Substitutions in a nanobody directed at a bacterial UPF0033 domain-containing protein

The target was a bacterial UPF0033 domain-containing protein, or possibly one domain of it.

Target sequence: MVEVDVRGLSCPIPVVKTKKAMEQNPGQTLAVLTDNETSRENVSRLAENWGYQVQVEKVAGGYRLLLTPNKS

Starting nanobody, numbered sequentially along the chain: QVQLVESGGGLVQAGGSLRLSCTASGRPISDYNVAWFRQAPGKERDRVSAISDSGLLTWYHDSVKGRFTISRDNAKNTVYLQMNSLKPEDTAVYYCAATDDDGLIYESEAEYWGQGTQVTVSS

In silico complex, binder last:
């Protein structure tokens, strides 16, 4: 599982890093660590736009997003 | 400011193929994520397929998976939609749209649109 830590980063960097991780790891599940609502929302929208399913888990200090690529 | 022009639409029998082209001018297509949308008469415009600016991410609506292929040729400043095994329900005006925002290829957030090209699939 590929982990992407975007805590402490400002818009648009969380989306940029997540998109790069998606491009570099095709077909793999990503775990994205965020520390605010804006990053959670923007990373979720990015993932959904490219066909990933998003599971959000609230954790200490923010959110852990599990991005699962759809088959085929 | 980028301008987009679609081409390649037409009338085709069911089971046939067409290739749509979206050619950019004014700015390089490589700067943009590009999506194809379609709108049938009396229906809302739907996103059909998308390709990232790098070309490394693609997306397909379930209704076209396995039949349509999106690709880009940055040297020709063009994004293509290869449409195989066409069905009458694919009949629509097809639009290409572009944005340089990494998270945003929805209709409401695409900044640049082509004029549309008609695709008609007869039974």
């Amino acid at each position: 599982m590929v982990e992407v830590d975007v805590r402490g980063l400002s818009c648009p960097i969380p989306v940029v890093k997540t998109k790069k991780a998606m491009e570099q790891n095709p077909g793999q599940t990503l775990a994205v660590l965020t520390d605010n609502e804006t990053s959670r929302e923007n990373v979720s929208r990015l993932a959904e736009n490219w066909g990933y399913q998003v599971q959000v888990e609230k954790v200490a200090g923010g959110y852990r997003l599990l991005l699962t690529p759809n088959k085929s | 400011q980028v301008q987009l022009v679609e081409s390649g639409g037409g009338l085709v029998q069911a089971g046939g193929s067409l290739r749509l082209s979206c050619t950019a001018s004014g700015r390089p297509i490589s700067d943009y994520n590009v999506a194809w949308f379609r709108q049938a008469p009396g229906k809302e415009r739907d996103r059909v397929s998308a390709i990232s600016d790098s070309g490394l991410l693609t997306w397909y609506h379930d209704s076209v998976k396995g039949r349509f292929t999106i690709s880009r040729d940055n040297a020709k400043n063009t994004v293509y939609l290869q449409m195989n095994s066409l069905k009458p329900e694919d009949t629509a005006v097809y639009y290409c749209a572009a944005t340089d925002d990494d998270g945003l290829i929805y209709e409401s957030e695409a900044e640049y649109w082509g004029q549309g090209t008609q695709v008609t699939v007869s039974s």

All structures were computed rather than measured, so every effect on binding is a prediction.

Design 1 introduced L104S into CDR3 of the starting binder, the initial reference, where L104 had no stable target contact. The substitution was predicted to be neutral and was not kept. S104 only grazed target R45, suggesting that neither side chain contributed much.

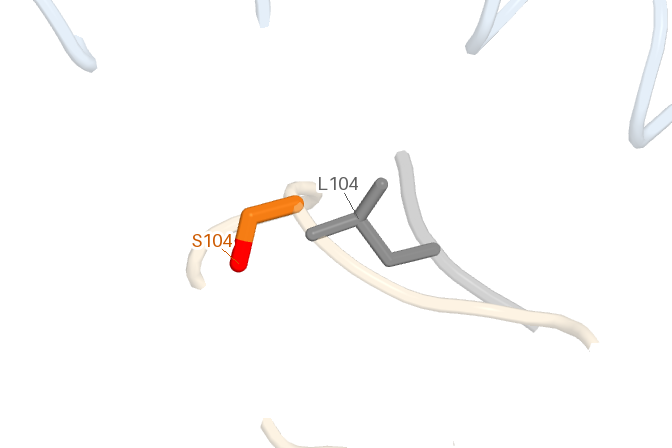
L104S, with the old binder overlaid on the new pose, the old side chain gray and the new one orange; target residues, blue in close-ups, are too distant to appear here. Dashes in these pictures mark polar contacts in a single prediction; the text counts only contacts that most of the models share.

Design 2 carried L57G/L104F. Binder L57, in CDR2, had rested against target K19, M22, E23 and W50, while L104 had no steady partner. The modelled interface deteriorated sharply, and the reference stood. No reliable pose emerged, so the loss could not be traced to particular contacts or to either substitution.

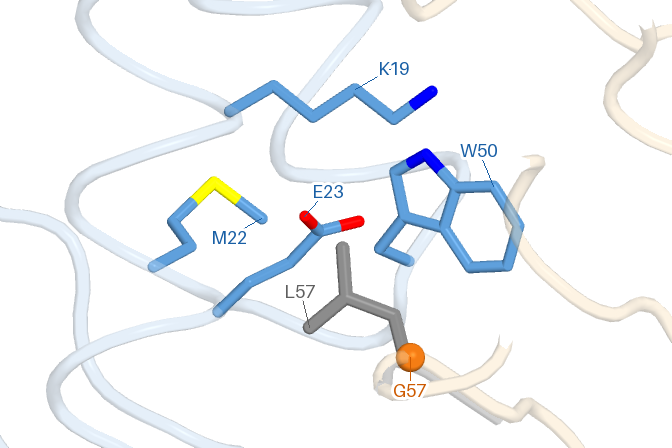
L57G with target K19, M22, E23 and W50.

Design 3, L57K/W59K, replaced two CDR2 residues that both lay against target W50. Predicted affinity decreased greatly, and the pair was discarded. The binder could not be placed with confidence, possibly because two charged side chains were poorly suited to the largely nonpolar surface of target M22 and W50.

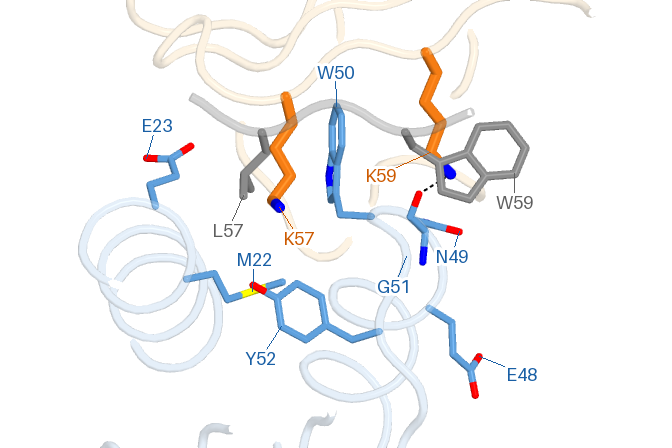
L57K/W59K with target M22, E23 and E48 through Y52.

Design 4 made three CDR3 substitutions, G103A/L104G/A110M. Of the original residues, only G103 had lightly touched the target, at V15. The combination was predicted to be strongly deleterious and was not adopted. A103 met target L46 and formed backbone hydrogen bonds to target N49 and W50, and binder D101 gained a salt bridge to target R45. Binder framework residue R47 lost its hydrogen bond to the target N49 backbone, but the contacts did not explain so large a decline.

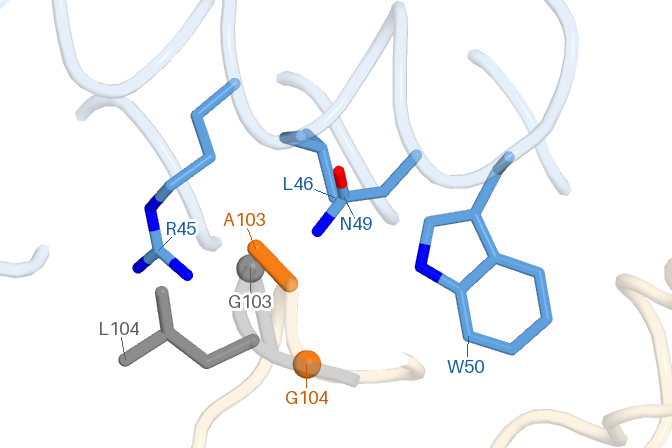
G103A/L104G with target R45, L46, N49 and W50.

In design 5, L104W enlarged the CDR3 leucine that lacked a steady contact. The modelled interface scarcely changed, and the reference was retained. W104 just reached target N49, so the larger ring apparently found little to lie against.

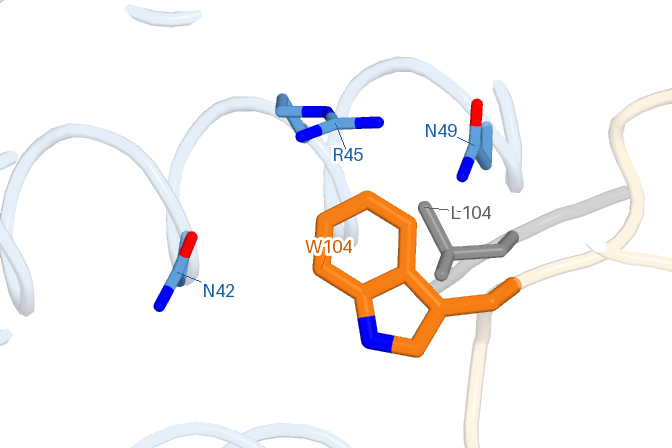
L104W with target N42, R45 and N49.

Design 6 made the single substitution L57F, at the binder's contact with target K19, M22, E23 and W50. A large decrease in predicted affinity followed, and leucine was retained. No dependable pose was obtained. Since phenylalanine is also hydrophobic, its bulk and rigid shape were the likely difficulty.

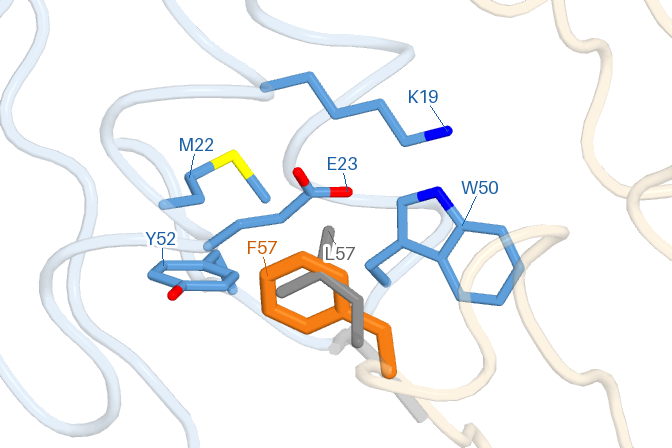
L57F with target K19, M22, E23, W50 and Y52.

Design 7, L56Y/L57M, changed the same leucine and its CDR2 neighbour, which had leaned on target E23. The modelled interface deteriorated markedly, and neither substitution was kept. M57 preserved the partners of leucine, whereas Y56 only brushed target E23. Larger or longer side chains may have fitted this turn poorly, although the two effects were not separated.

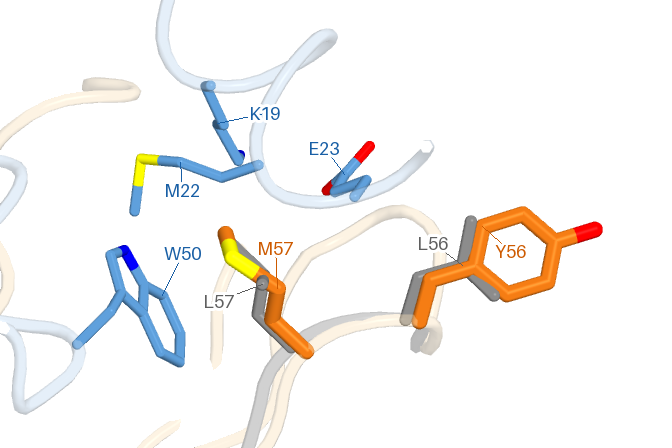
L56Y/L57M with target K19, M22, E23 and W50.

Design 8 carried I51F/D102G/I105M, spanning CDR2 and CDR3. The old contacts were all marginal: I51 with target W50, D102 with target V15, V16 and K19, and I105 with target N49. Predicted affinity decreased steeply, leaving the reference in place. F51 still skimmed target W50, G102 skimmed target L46, and M105 had no stable partner. These small differences offered no clear explanation.

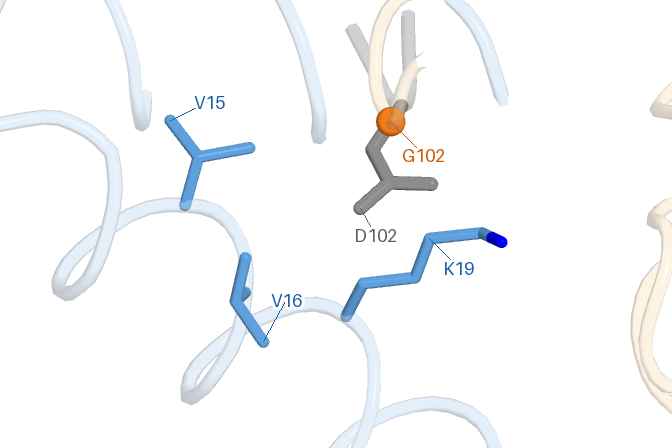
D102G with target V15, V16 and K19.

Design 9 introduced L56G/G103A/I105S. Binder L56 had lain against target E23, while G103 and I105 had grazed target V15 and N49, respectively. The modelled interface improved, and this design became the reference. A103 contacted target N42 and made a backbone hydrogen bond to target R45, whereas G56 and S105 touched the target only lightly. Binder N33 settled against target W50, and binder D102 against target V15 and L46. The substitutions may together have let the loops sit closer to the target helices.

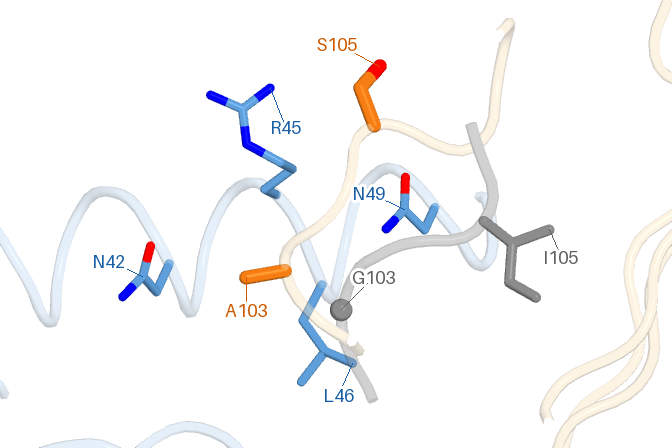
G103A/I105S with target N42, R45, L46 and N49.

Design 10 tested W59Q/S105K. Binder W59 had rested on target W50, and S105 had been in slight contact with target R45 and N49. The pair was predicted to be highly deleterious and was dropped. Q59 hydrogen-bonded to the target W50 backbone, and the K105 backbone to target N49. However, binder N33 lost its contact with target W50, and binder D102 its salt bridge to target K19. The new polar contacts probably did not make up for these losses and the removal of an aromatic ring.

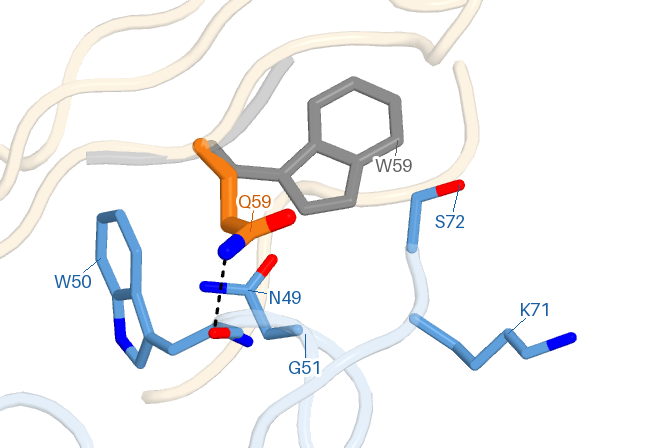
W59Q with target N49, W50, G51, K71 and S72.

Design 11 made L104G alone, at a residue whose backbone now hydrogen-bonded to target N49. Predicted affinity decreased, so the reference was unchanged. G104 merely grazed target R45, binder Y106 lost its own backbone bond to target N49, and binder D102 no longer pressed against target V15 and L46. Glycine may have altered the loop conformation in a way that these neighbours did not support.

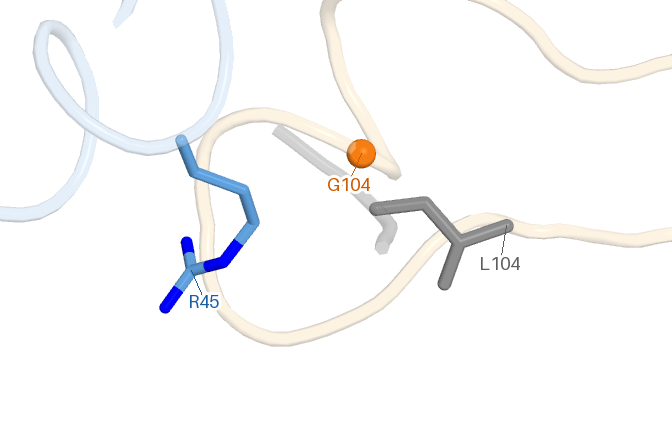
L104G with target R45.

Design 12 introduced A110M at a CDR3 position without steady target contact. The substitution was predicted to be beneficial and was carried into the reference. M110 had no stable target partner either, so any effect was presumably indirect.

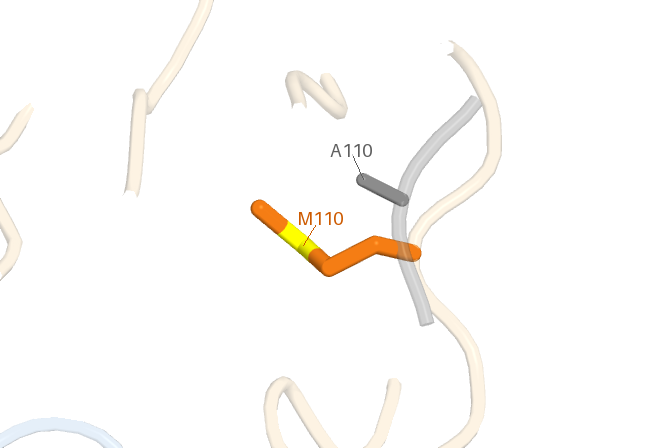
A110M, with no target residue near enough to be drawn.

Design 13 carried L104G/Y106R. Both old residues had made backbone hydrogen bonds to target N49, and Y106 had also lain against target N49 and W50. Predicted affinity increased, making this the new reference. R106 contacted and hydrogen-bonded to target N49, while G104 made only glancing contacts. Binder A103 shifted from target N42 to L46, binder D101 formed a salt bridge with target R45, and the binder D102 backbone bonded to target K19. CDR3 appeared to have rearranged. All the substitutions of design 4 were now present, suggesting that their effect depended on the surrounding sequence.

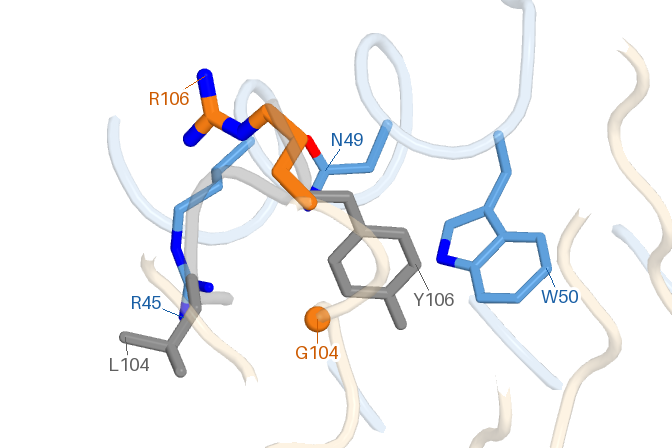
L104G/Y106R with target R45, N49 and W50.

In design 14, L57G removed a side chain that lay against target M22, E23 and W50. The change was predicted to be neutral and was not adopted. G57 kept only faint contact with target E23 and W50. Leucine thus seemed dispensable in this background, perhaps because CDR3 now bore more of the interface, although design 2 had also differed in carrying L104F.

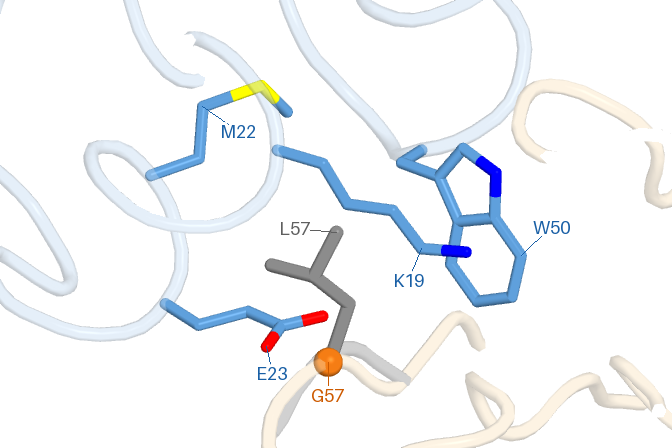
L57G with target K19, M22, E23 and W50.

Design 15, N33F/I51K/S105I, altered each CDR. Binder N33 had hydrogen-bonded to target K19 and binder S105 to the target N49 backbone; both had adjoined target W50, which I51 only grazed. The modelled interface deteriorated severely, and the reference was kept. F33 and I105 stayed against the same partners without those hydrogen bonds, K51 remained marginal, and binder D102 and A103 lost backbone bonds to target K19 and W50, respectively. Exchanging small polar groups for nonpolar bulk plausibly disrupted this network, though lysine might also have disturbed the nanobody fold.

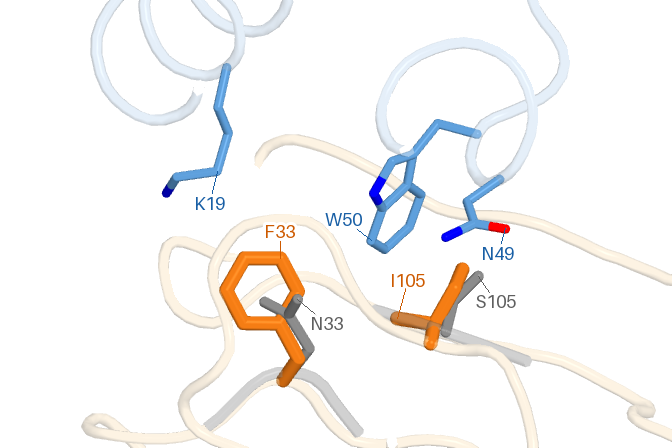
N33F/S105I with target K19, N49 and W50.

Design 16, A103G/S105I, replaced the same serine along with A103, which had contacted target L46 and made backbone bonds to target N49 and W50. Predicted affinity decreased substantially, and the pair was rejected. G103 kept only the bond to target N49, and neither I105 nor binder R47 bonded to that residue's backbone. Losing both the methyl contact and these hydrogen bonds was a likely cause, but neither substitution was isolated.

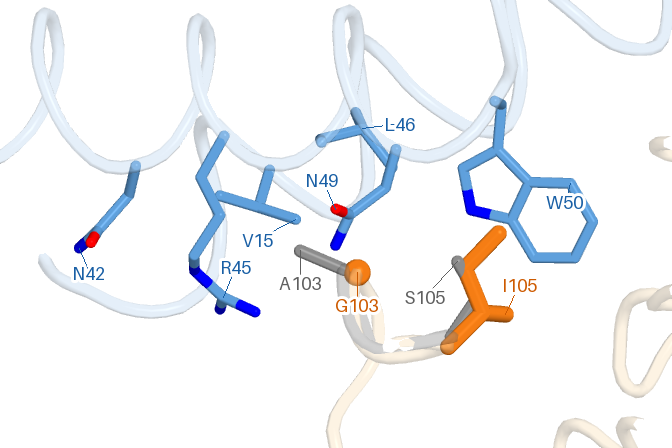
A103G/S105I with target V15, N42, R45, L46, N49 and W50.

Design 17 introduced D102T, where the aspartate had made a salt bridge and a backbone hydrogen bond to target K19. Predicted affinity was essentially unchanged, as was the reference. T102 retained the backbone bond and nestled against target V15 and V16, which may have offset the lost charge pair.

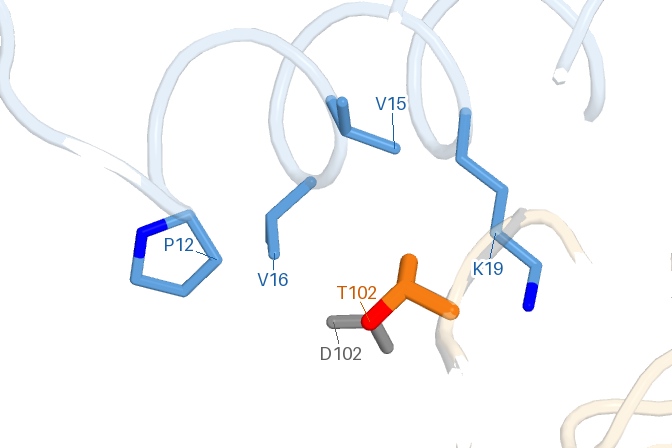
D102T with target P12, V15, V16 and K19.

The best overall was design 13, which carried L56G/G103A/L104G/I105S/Y106R/A110M. Its interface was modelled with confidence and was greatly improved over that of the starting nanobody.

Final sequence: QVQLVESGGGLVQAGGSLRLSCTASGRPISDYNVAWFRQAPGKERDRVSAISDSGGLTWYHDSVKGRFTISRDNAKNTVYLQMNSLKPEDTAVYYCAATDDDAGSRESEMEYWGQGTQVTVSS

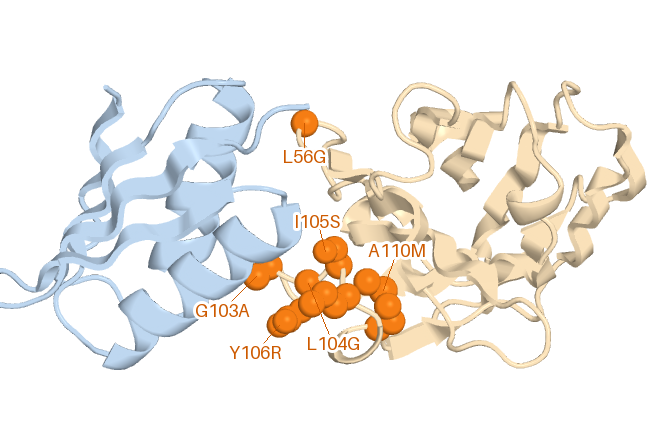
The final complex, with the target pale blue, the binder pale orange and the side chains that differ from the start as orange spheres.

The predictions favored a binder that surrounded target W50, hydrogen-bonded to target N49 and offered acidic partners to target K19 and R45. Binder N33, A50, S52, L57, W59 and S105 enclosed the tryptophan, while binder R47, A103, S105, R106 and E109 bonded to the asparagine. Binder D53 and D102 paired with the lysine, though threonine served about as well at 102, and binder D101 and E109 paired with the arginine. In CDR3, the preferred combination was small residues at 103 to 105, including a hydroxyl at 105, with arginine at 106 and methionine at 110; glycine at 104 was unfavorable when introduced alone. Binder position 57 accepted leucine or, in the final background, glycine, but phenylalanine was disfavored. On the weaker evidence of combined substitutions, the predictions also argued against lysines at 57 and 59, removal of the ring at 59, and bulky nonpolar residues in place of binder N33 and S105.